# An antibody Fv against a Crotonoideae TF-B3 domain-containing protein

Target, the TF-B3 domain-containing protein: MSSSTPSDHSSSSLPIFCKSLTIVDVEKKLSVPTKALKHLPSFGDNHHLYIEAMDDRGYFWSFQCSIRRNGHPKPTLSSRTWLPFVRYRNLTVGDTIKLYKEYDHFTGVNYKIQVDIIRKN

Starting Fv, numbered sequentially along each chain: VH: QVQLVESGGGLVKPGGSLRLSCAASGFTYGPIQMTWIRQAPGQGLEWVSYINLIVDLKYYADSVKGRFTISRDNAKNSLFLQMNSLRVEDTAVYYCARNGRYGSLDVWGQGTTVTVSS VL: DIQMTQSPSSLSASVGDRVTITCRASQSISKFLNWYQQKPGKAPKLLIYAADKLESGVPSRFSGSGSGTDFTLTISSLQPEDFATYYCQQGKYPSSLTFGQGTRLEIK

Predicted complex (target, then binder):
């Protein structure tokens, strides 16, 4: 994690969302807070989209985000794309993730995912 | 030890086809992203194709788009590059590589040689 | 696509020399700049990632610097095994990687 001070734009950004992981988040899929939807790319006809994000170790991840349209919309990151990240980072219940949206004048929107591990073992 | 081994190169006439394979071994978790790079004789490195193995997302260099197809074997930890409508300018050593931190390529195979000539 | 331009295209140097190779990106790539060494008949080998971070097993005489568009690879005291071709590569867009044209380092 580093603060960014670009020469001609944006100060430090606030995360799209910050979440302490639940058991479902660690074992099945990530429930994304609904307020984050406005910061994500538009969904297409397939009710799925991919979020390309870099983690705080420099690895790129592609998370499949889907949304239920029946009843209350609830965005989730699918288990197939989310759980490999959980395993790679050894995430457990109570660990915190933050998703950031950054704007690059030349390349457009970039996403970053940051992990804060509970220190107590 | 993490290893990548390419195979399937050879001599082929223009317009022909070849299928390259990349076998991965020694990974604790399978690779997430893989890349094909080629190098023509006496020339530099050229990116050819990329795949995200989790979501089967694929990209190709303009010079090969519509002729080459990257894919994987679901049953084995193997990557393929199907090359159709080959041209003399496709002559190169082809490498498969694993994508690492900051878009680096941190593991490379030994390469397999493709020669396209009459 | 992001063009990567290396300088010089080739150079001659003696064992023990300090060598610098530069790389320029056509647009900012932040610290997403990686360096490779390639010896004749062999695959490239990652030396430096994220502009200035040494890959495991790479001797400490190799170092990298820069950010944005201008980057430098330095070998502080050239060894016989360092005669090779060196490539920079932008990694900001892993689905569309680009390499510099290479710098051939020869023994004088």

Binding was never measured; every structure and outcome here came from computational prediction.

## The heavy-chain loops and the light-chain flank

The first step paired heavy-chain V55M and Y102N. Val55 had rested against target Tyr50 and Thr81, while Tyr102 lay on target Gly58, hydrogen-bonded backbone to backbone. Predicted binding deteriorated sharply, so the starting design remained the incumbent. The variant had no reliable pose, leaving the cause unclear.

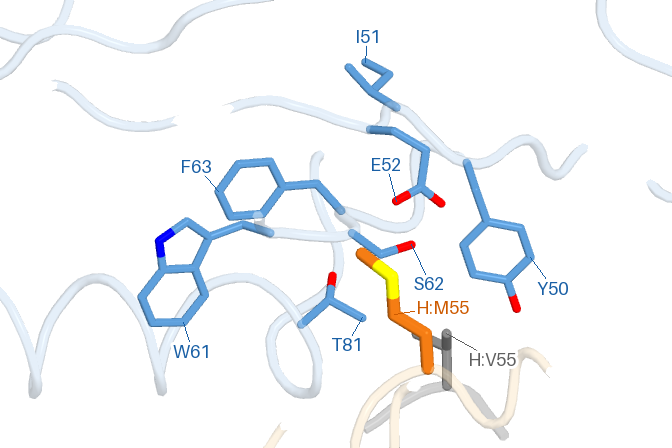
Heavy-chain V55M, laid onto the earlier pose near target Tyr50, Ser62 and Thr81, with the old side chain gray, the new one orange and target residues blue. These views use one predicted model apiece and draw its polar contacts as dashes; the text follows the consensus of the predictions, so the two can differ.

Next came light-chain S30K and P94R. Ser30 had made no lasting contact, and Pro94 had leaned on target Phe60. The modelled interface was likely better than the incumbent's, and both swaps were kept. Arg94 formed a salt bridge with target Glu52, whereas Lys30 only grazed target Glu102. Heavy-chain Tyr29 also gained a hydrogen bond to the backbone of target Arg87, and heavy-chain Val55 reached target Ser62. Pairing Glu52's negative charge was a plausible, though not isolated, source of the gain.

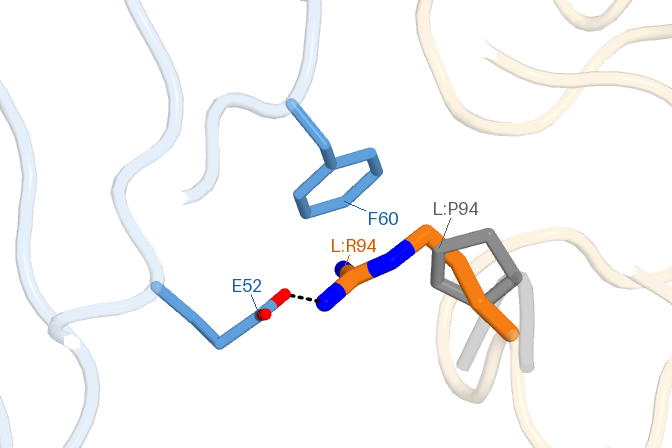
Light-chain P94R with target Glu52 and Phe60.

Step three combined heavy-chain V55W, where valine had touched target Tyr50 and Ser62, with light-chain Q27M, where glutamine had met target Phe106. Predicted affinity fell, and the incumbent stayed. Met27 still met Phe106, but Trp55 kept only Tyr50, perhaps because its bulky ring fitted poorly there.

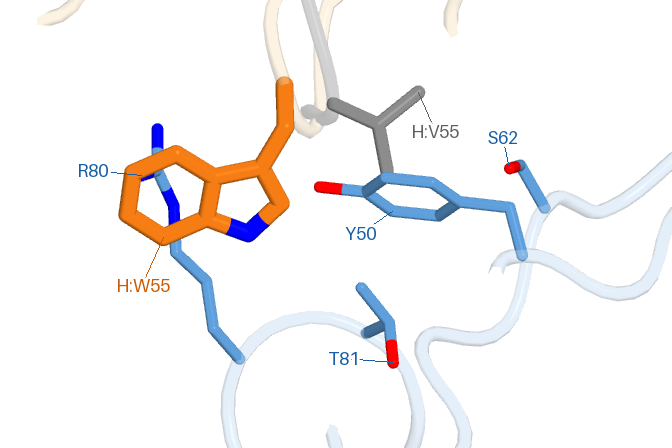
Heavy-chain V55W with target Tyr50 and Ser62.

Heavy-chain I54D and V55I followed. Ile54 had nestled against target Arg80, Thr81 and Pro84, with a backbone hydrogen bond to Arg80; Val55 had touched Tyr50 and Ser62. This binder was predicted to bind worse than the incumbent and was dropped. Ile55 added target Thr81, but Asp54 merely brushed Arg80, and heavy-chain Tyr29 lost its hydrogen bond. A short, charged side chain probably could not replace isoleucine's nonpolar packing, even near an arginine.

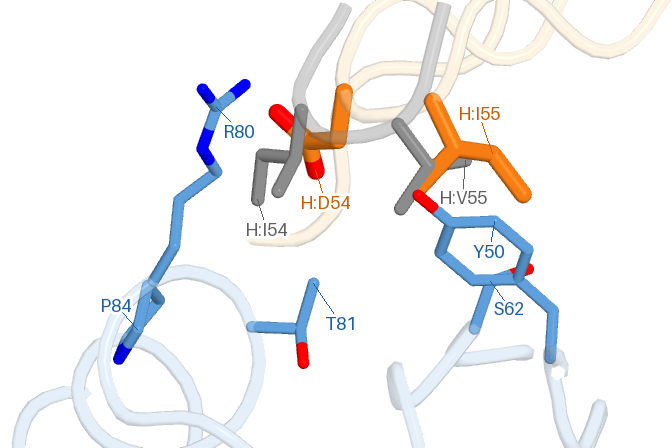
Heavy-chain I54D and V55I with target Tyr50, Arg80, Thr81 and Pro84.

## CDR-H3 and the target strand around Phe60

Step five made heavy-chain V55L and R101K. Val55 had sat against target Tyr50 and Ser62, and Arg101 along target Arg57, Gly58 and Tyr59. Predicted binding deteriorated greatly, and neither swap was kept. Leu55 added target Thr81, while Lys101 held only Tyr59. Losing hold around Gly58 may have mattered, and retaining the positive charge did not rescue the pair.

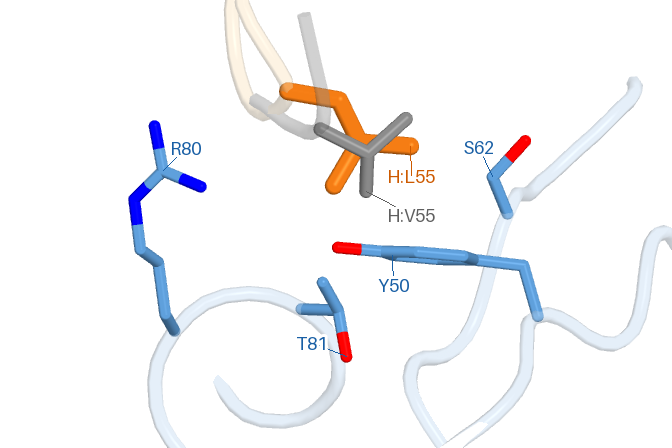
Heavy-chain V55L with target Tyr50, Ser62 and Thr81.

Heavy-chain G103R was tried alone, at a glycine that had scarcely reached target Phe60. The computed interface was likely better, and the variant became the incumbent. Arg103 lay against Phe60 and made a second salt bridge to target Glu52. Heavy-chain Pro31 gained packing on target Trp61 and heavy-chain Asn52 a hydrogen bond to target Ser62, although Tyr29 lost its bond. Arginine seemed suited here, with a long stem for the aromatic ring and a charged tip for the acid.

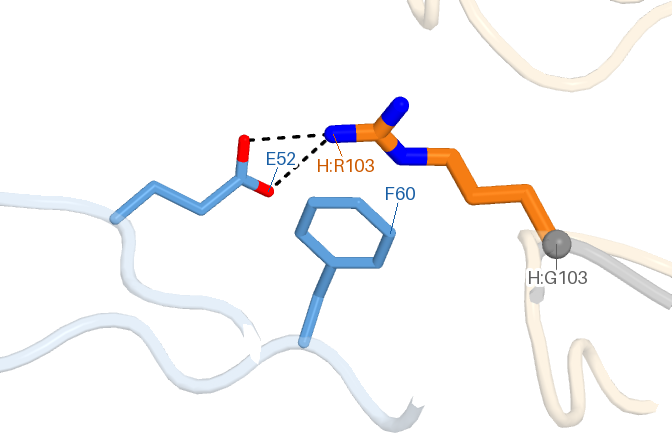
Heavy-chain G103R with target Glu52 and Phe60.

## The edges near target Tyr88 and Phe106

Step seven brought heavy-chain G30L with light-chain Q27L and Y93D. Gly30 had skimmed target Trp61 and Tyr88, Gln27 had touched target Phe106, and Tyr93 had covered Phe106 and Thr107. Predicted affinity rose, and all three swaps entered the incumbent. Leu30 settled against Tyr88, Leu27 stayed on Phe106, and Asp93 made no stable contact. Leucine against aromatic rings could have buried more nonpolar surface, but no swap could be credited individually.

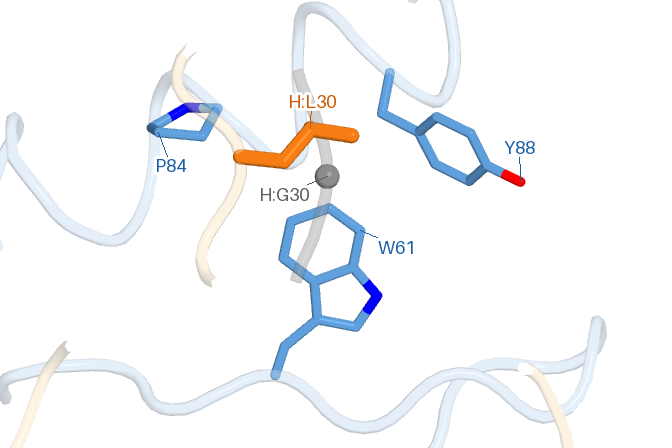
Heavy-chain G30L, the old binder laid onto the new pose, with target Trp61 and Tyr88.

Heavy-chain Y29L then replaced a tyrosine that only grazed target Pro84 and Arg87. The binder was expected to bind like the incumbent, which stayed. Leu29 made no persistent contact, suggesting that the ring had contributed little by this stage.

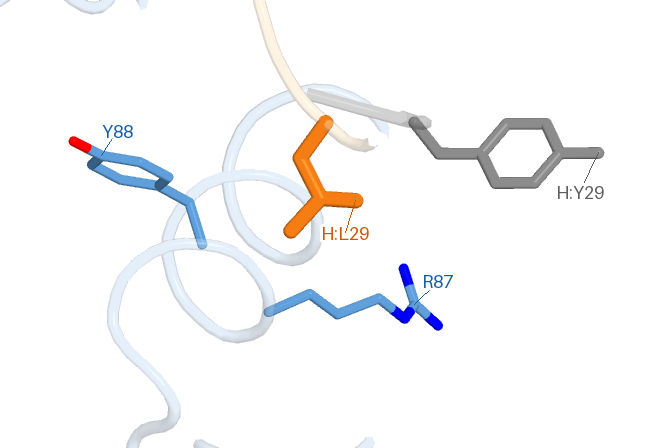
Heavy-chain Y29L, the old binder laid onto the new pose, with target Arg87 and Tyr88.

Step nine introduced light-chain L27R and S28K. Leu27 had rested on target Phe106, and Ser28 had no regular partner. Predicted binding remained comparable, and the swaps were left behind. Arg27 still met Phe106, Lys28 found no partner, and light-chain Lys30 gained a salt bridge with target Glu102. This edge apparently tolerated positive charge without rewarding it.

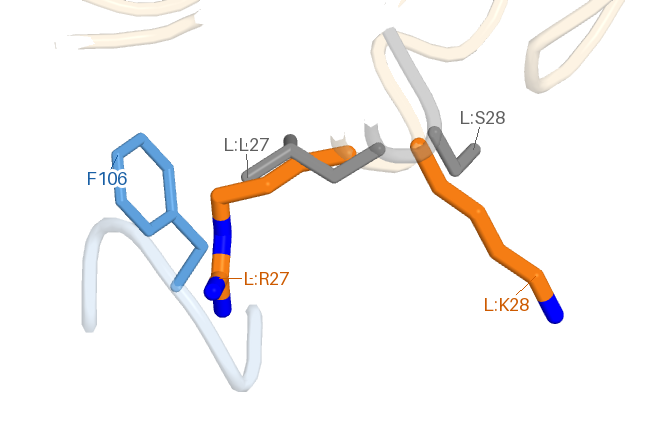
Light-chain L27R and S28K with target Phe106.

Light-chain F32Y and K92R came next. Phe32 had packed against target Met54 and Phe60; Lys92 had paired with target Asp104 and touched Thr107. The modelled interface was likely worse than the incumbent's, so neither was kept. Both new residues preserved those contacts, and heavy-chain Tyr102 gained target Met54, so the contacts did not explain the decline.

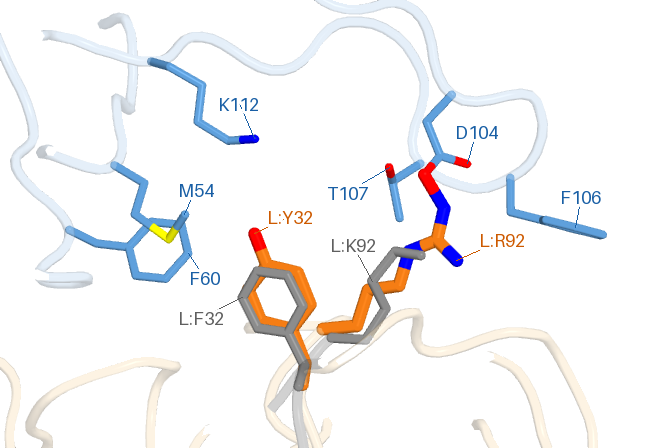
Light-chain F32Y and K92R with target Met54, Phe60, Asp104 and Thr107.

## The heavy-chain face over target Tyr50, Glu52 and Tyr59

Step eleven joined heavy-chain V55S and R103L. Val55 had touched target Tyr50, while Arg103 had bridged to target Glu52 and lain on Phe60. Predicted affinity fell steeply, and the incumbent stood. Ser55 lost contact, though heavy-chain Asp56 moved against Tyr50. Leu103 kept Phe60 but could not form a salt bridge. Both the lost charge pair and the lost nonpolar contact may have contributed.

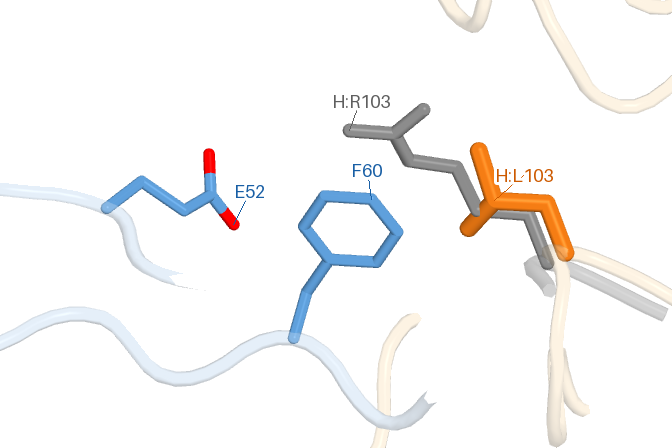
Heavy-chain R103L with target Glu52 and Phe60.

Heavy-chain V55I and R101P followed. Val55 had met target Tyr50, and Arg101 had spanned target Arg57 through Tyr59, hydrogen-bonding to the tyrosine. This binder was predicted to bind like the incumbent and did not replace it. Ile55 kept Tyr50, and Pro101 kept Gly58 and Tyr59. Since the lysine had lost Gly58, packing there perhaps mattered more than charge. Tolerance of Ile55 also cast suspicion on I54D in step four.

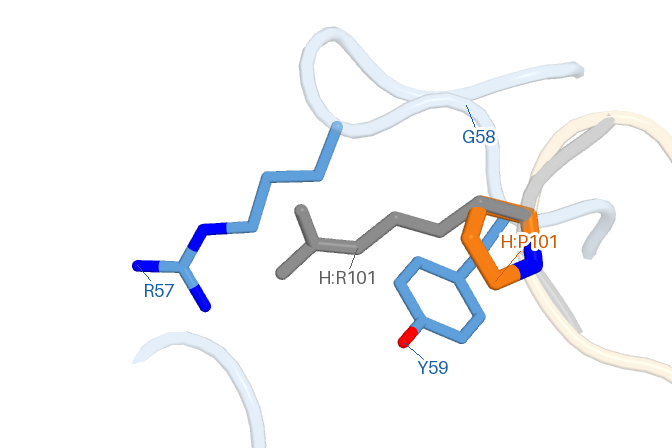
Heavy-chain R101P with target Arg57, Gly58 and Tyr59.

Step thirteen made heavy-chain Y29D and V55L, where Tyr29 had brushed target Pro84 and Arg87 and Val55 had touched Tyr50. Predicted binding remained comparable, leaving the incumbent in place. Asp29 formed a salt bridge with Arg87, and Leu55 reached target Tyr50, Glu52 and Ser62, but heavy-chain Arg101 lost its hydrogen bond. Gains and losses may have cancelled. Leucine's tolerance here pointed toward R101K in step five, although the surrounding design had changed.

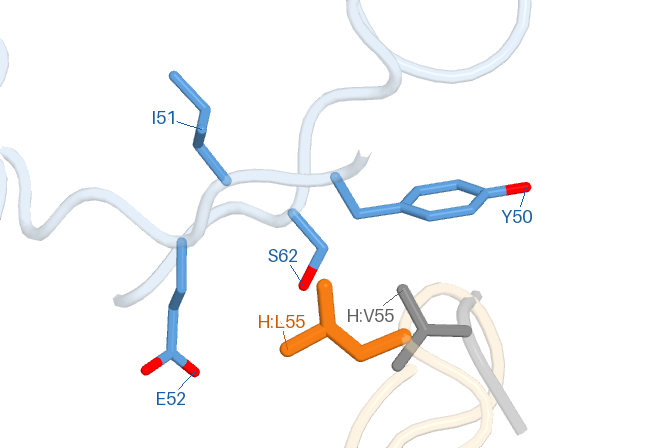
Heavy-chain V55L with target Tyr50, Glu52 and Ser62.

Heavy-chain P31L, Y50R and G100A were then combined. Pro31 had rested on target Trp61, the binder's Tyr50 had grazed target Glu52, and Gly100 had skimmed target Gly58 and Tyr59. The computed interface was likely equal to the incumbent's, and none was kept. Leu31 and Arg50 made no lasting contact, Ala100 just reached Tyr59, and heavy-chain Ile54 regained target Arg80. The contacts given up were probably minor.

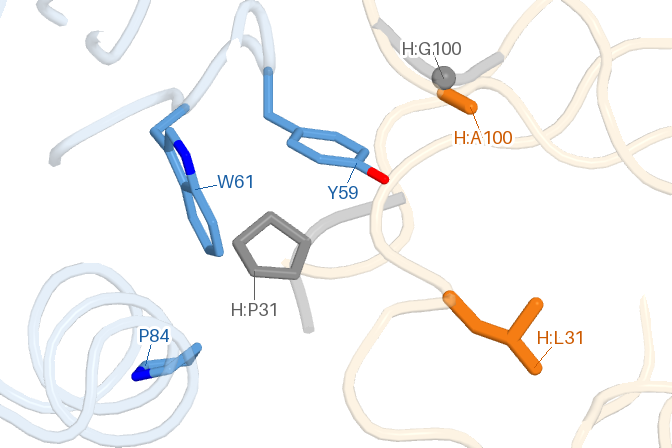
Heavy-chain P31L and G100A with target Tyr59 and Trp61.

## The whole interface

The best design, from step seven, carried heavy-chain G30L and G103R and light-chain Q27L, S30K, Y93D and P94R. It had a confidently modelled interface and was predicted to bind far better than the start.

Its sequence: VH: QVQLVESGGGLVKPGGSLRLSCAASGFTYLPIQMTWIRQAPGQGLEWVSYINLIVDLKYYADSVKGRFTISRDNAKNSLFLQMNSLRVEDTAVYYCARNGRYRSLDVWGQGTTVTVSS VL: DIQMTQSPSSLSASVGDRVTITCRASLSIKKFLNWYQQKPGKAPKLLIYAADKLESGVPSRFSGSGSGTDFTLTISSLQPEDFATYYCQQGKDRSSLTFGQGTRLEIK

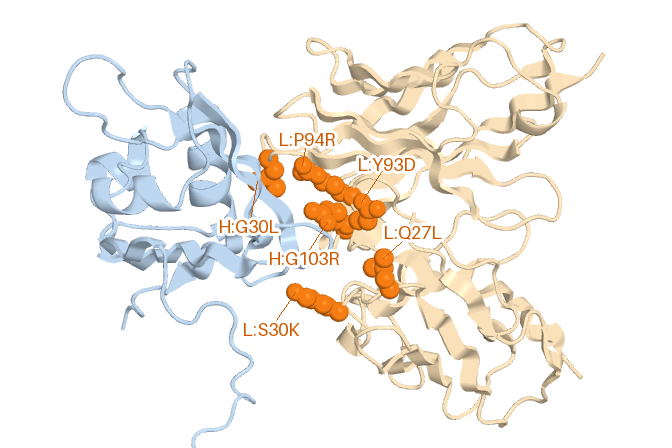
The final complex, target pale blue and binder pale orange, with side chains that differ from the start as orange spheres.

The predictions favored positive charges facing the target's acids: heavy-chain Arg103 and light-chain Arg94 at Glu52, and light-chain Lys30 and Lys92 at Asp104. Only G103R gave a gain on its own. They also favored nonpolar packing, with heavy-chain Leu30 on target Tyr88, heavy-chain Ile54 and a medium aliphatic residue at 55 on target Tyr50, and light-chain Phe32 on target Met54 and Phe60. Heavy-chain Gln33, Asn52 and Tyr102 supplied hydrogen bonds to target Phe60, Ser62 and Gly58, respectively, while heavy-chain 101 seemed to need packing on Gly58 and Tyr59.

The swaps to avoid were all judged in combination: heavy-chain Asp54, Met55, Trp55, Ser55, Lys101, Asn102 and Leu103, and light-chain Tyr32 with Arg92. Extra salt bridges at the edges, to target Arg87 or Glu102, brought no net predicted gain.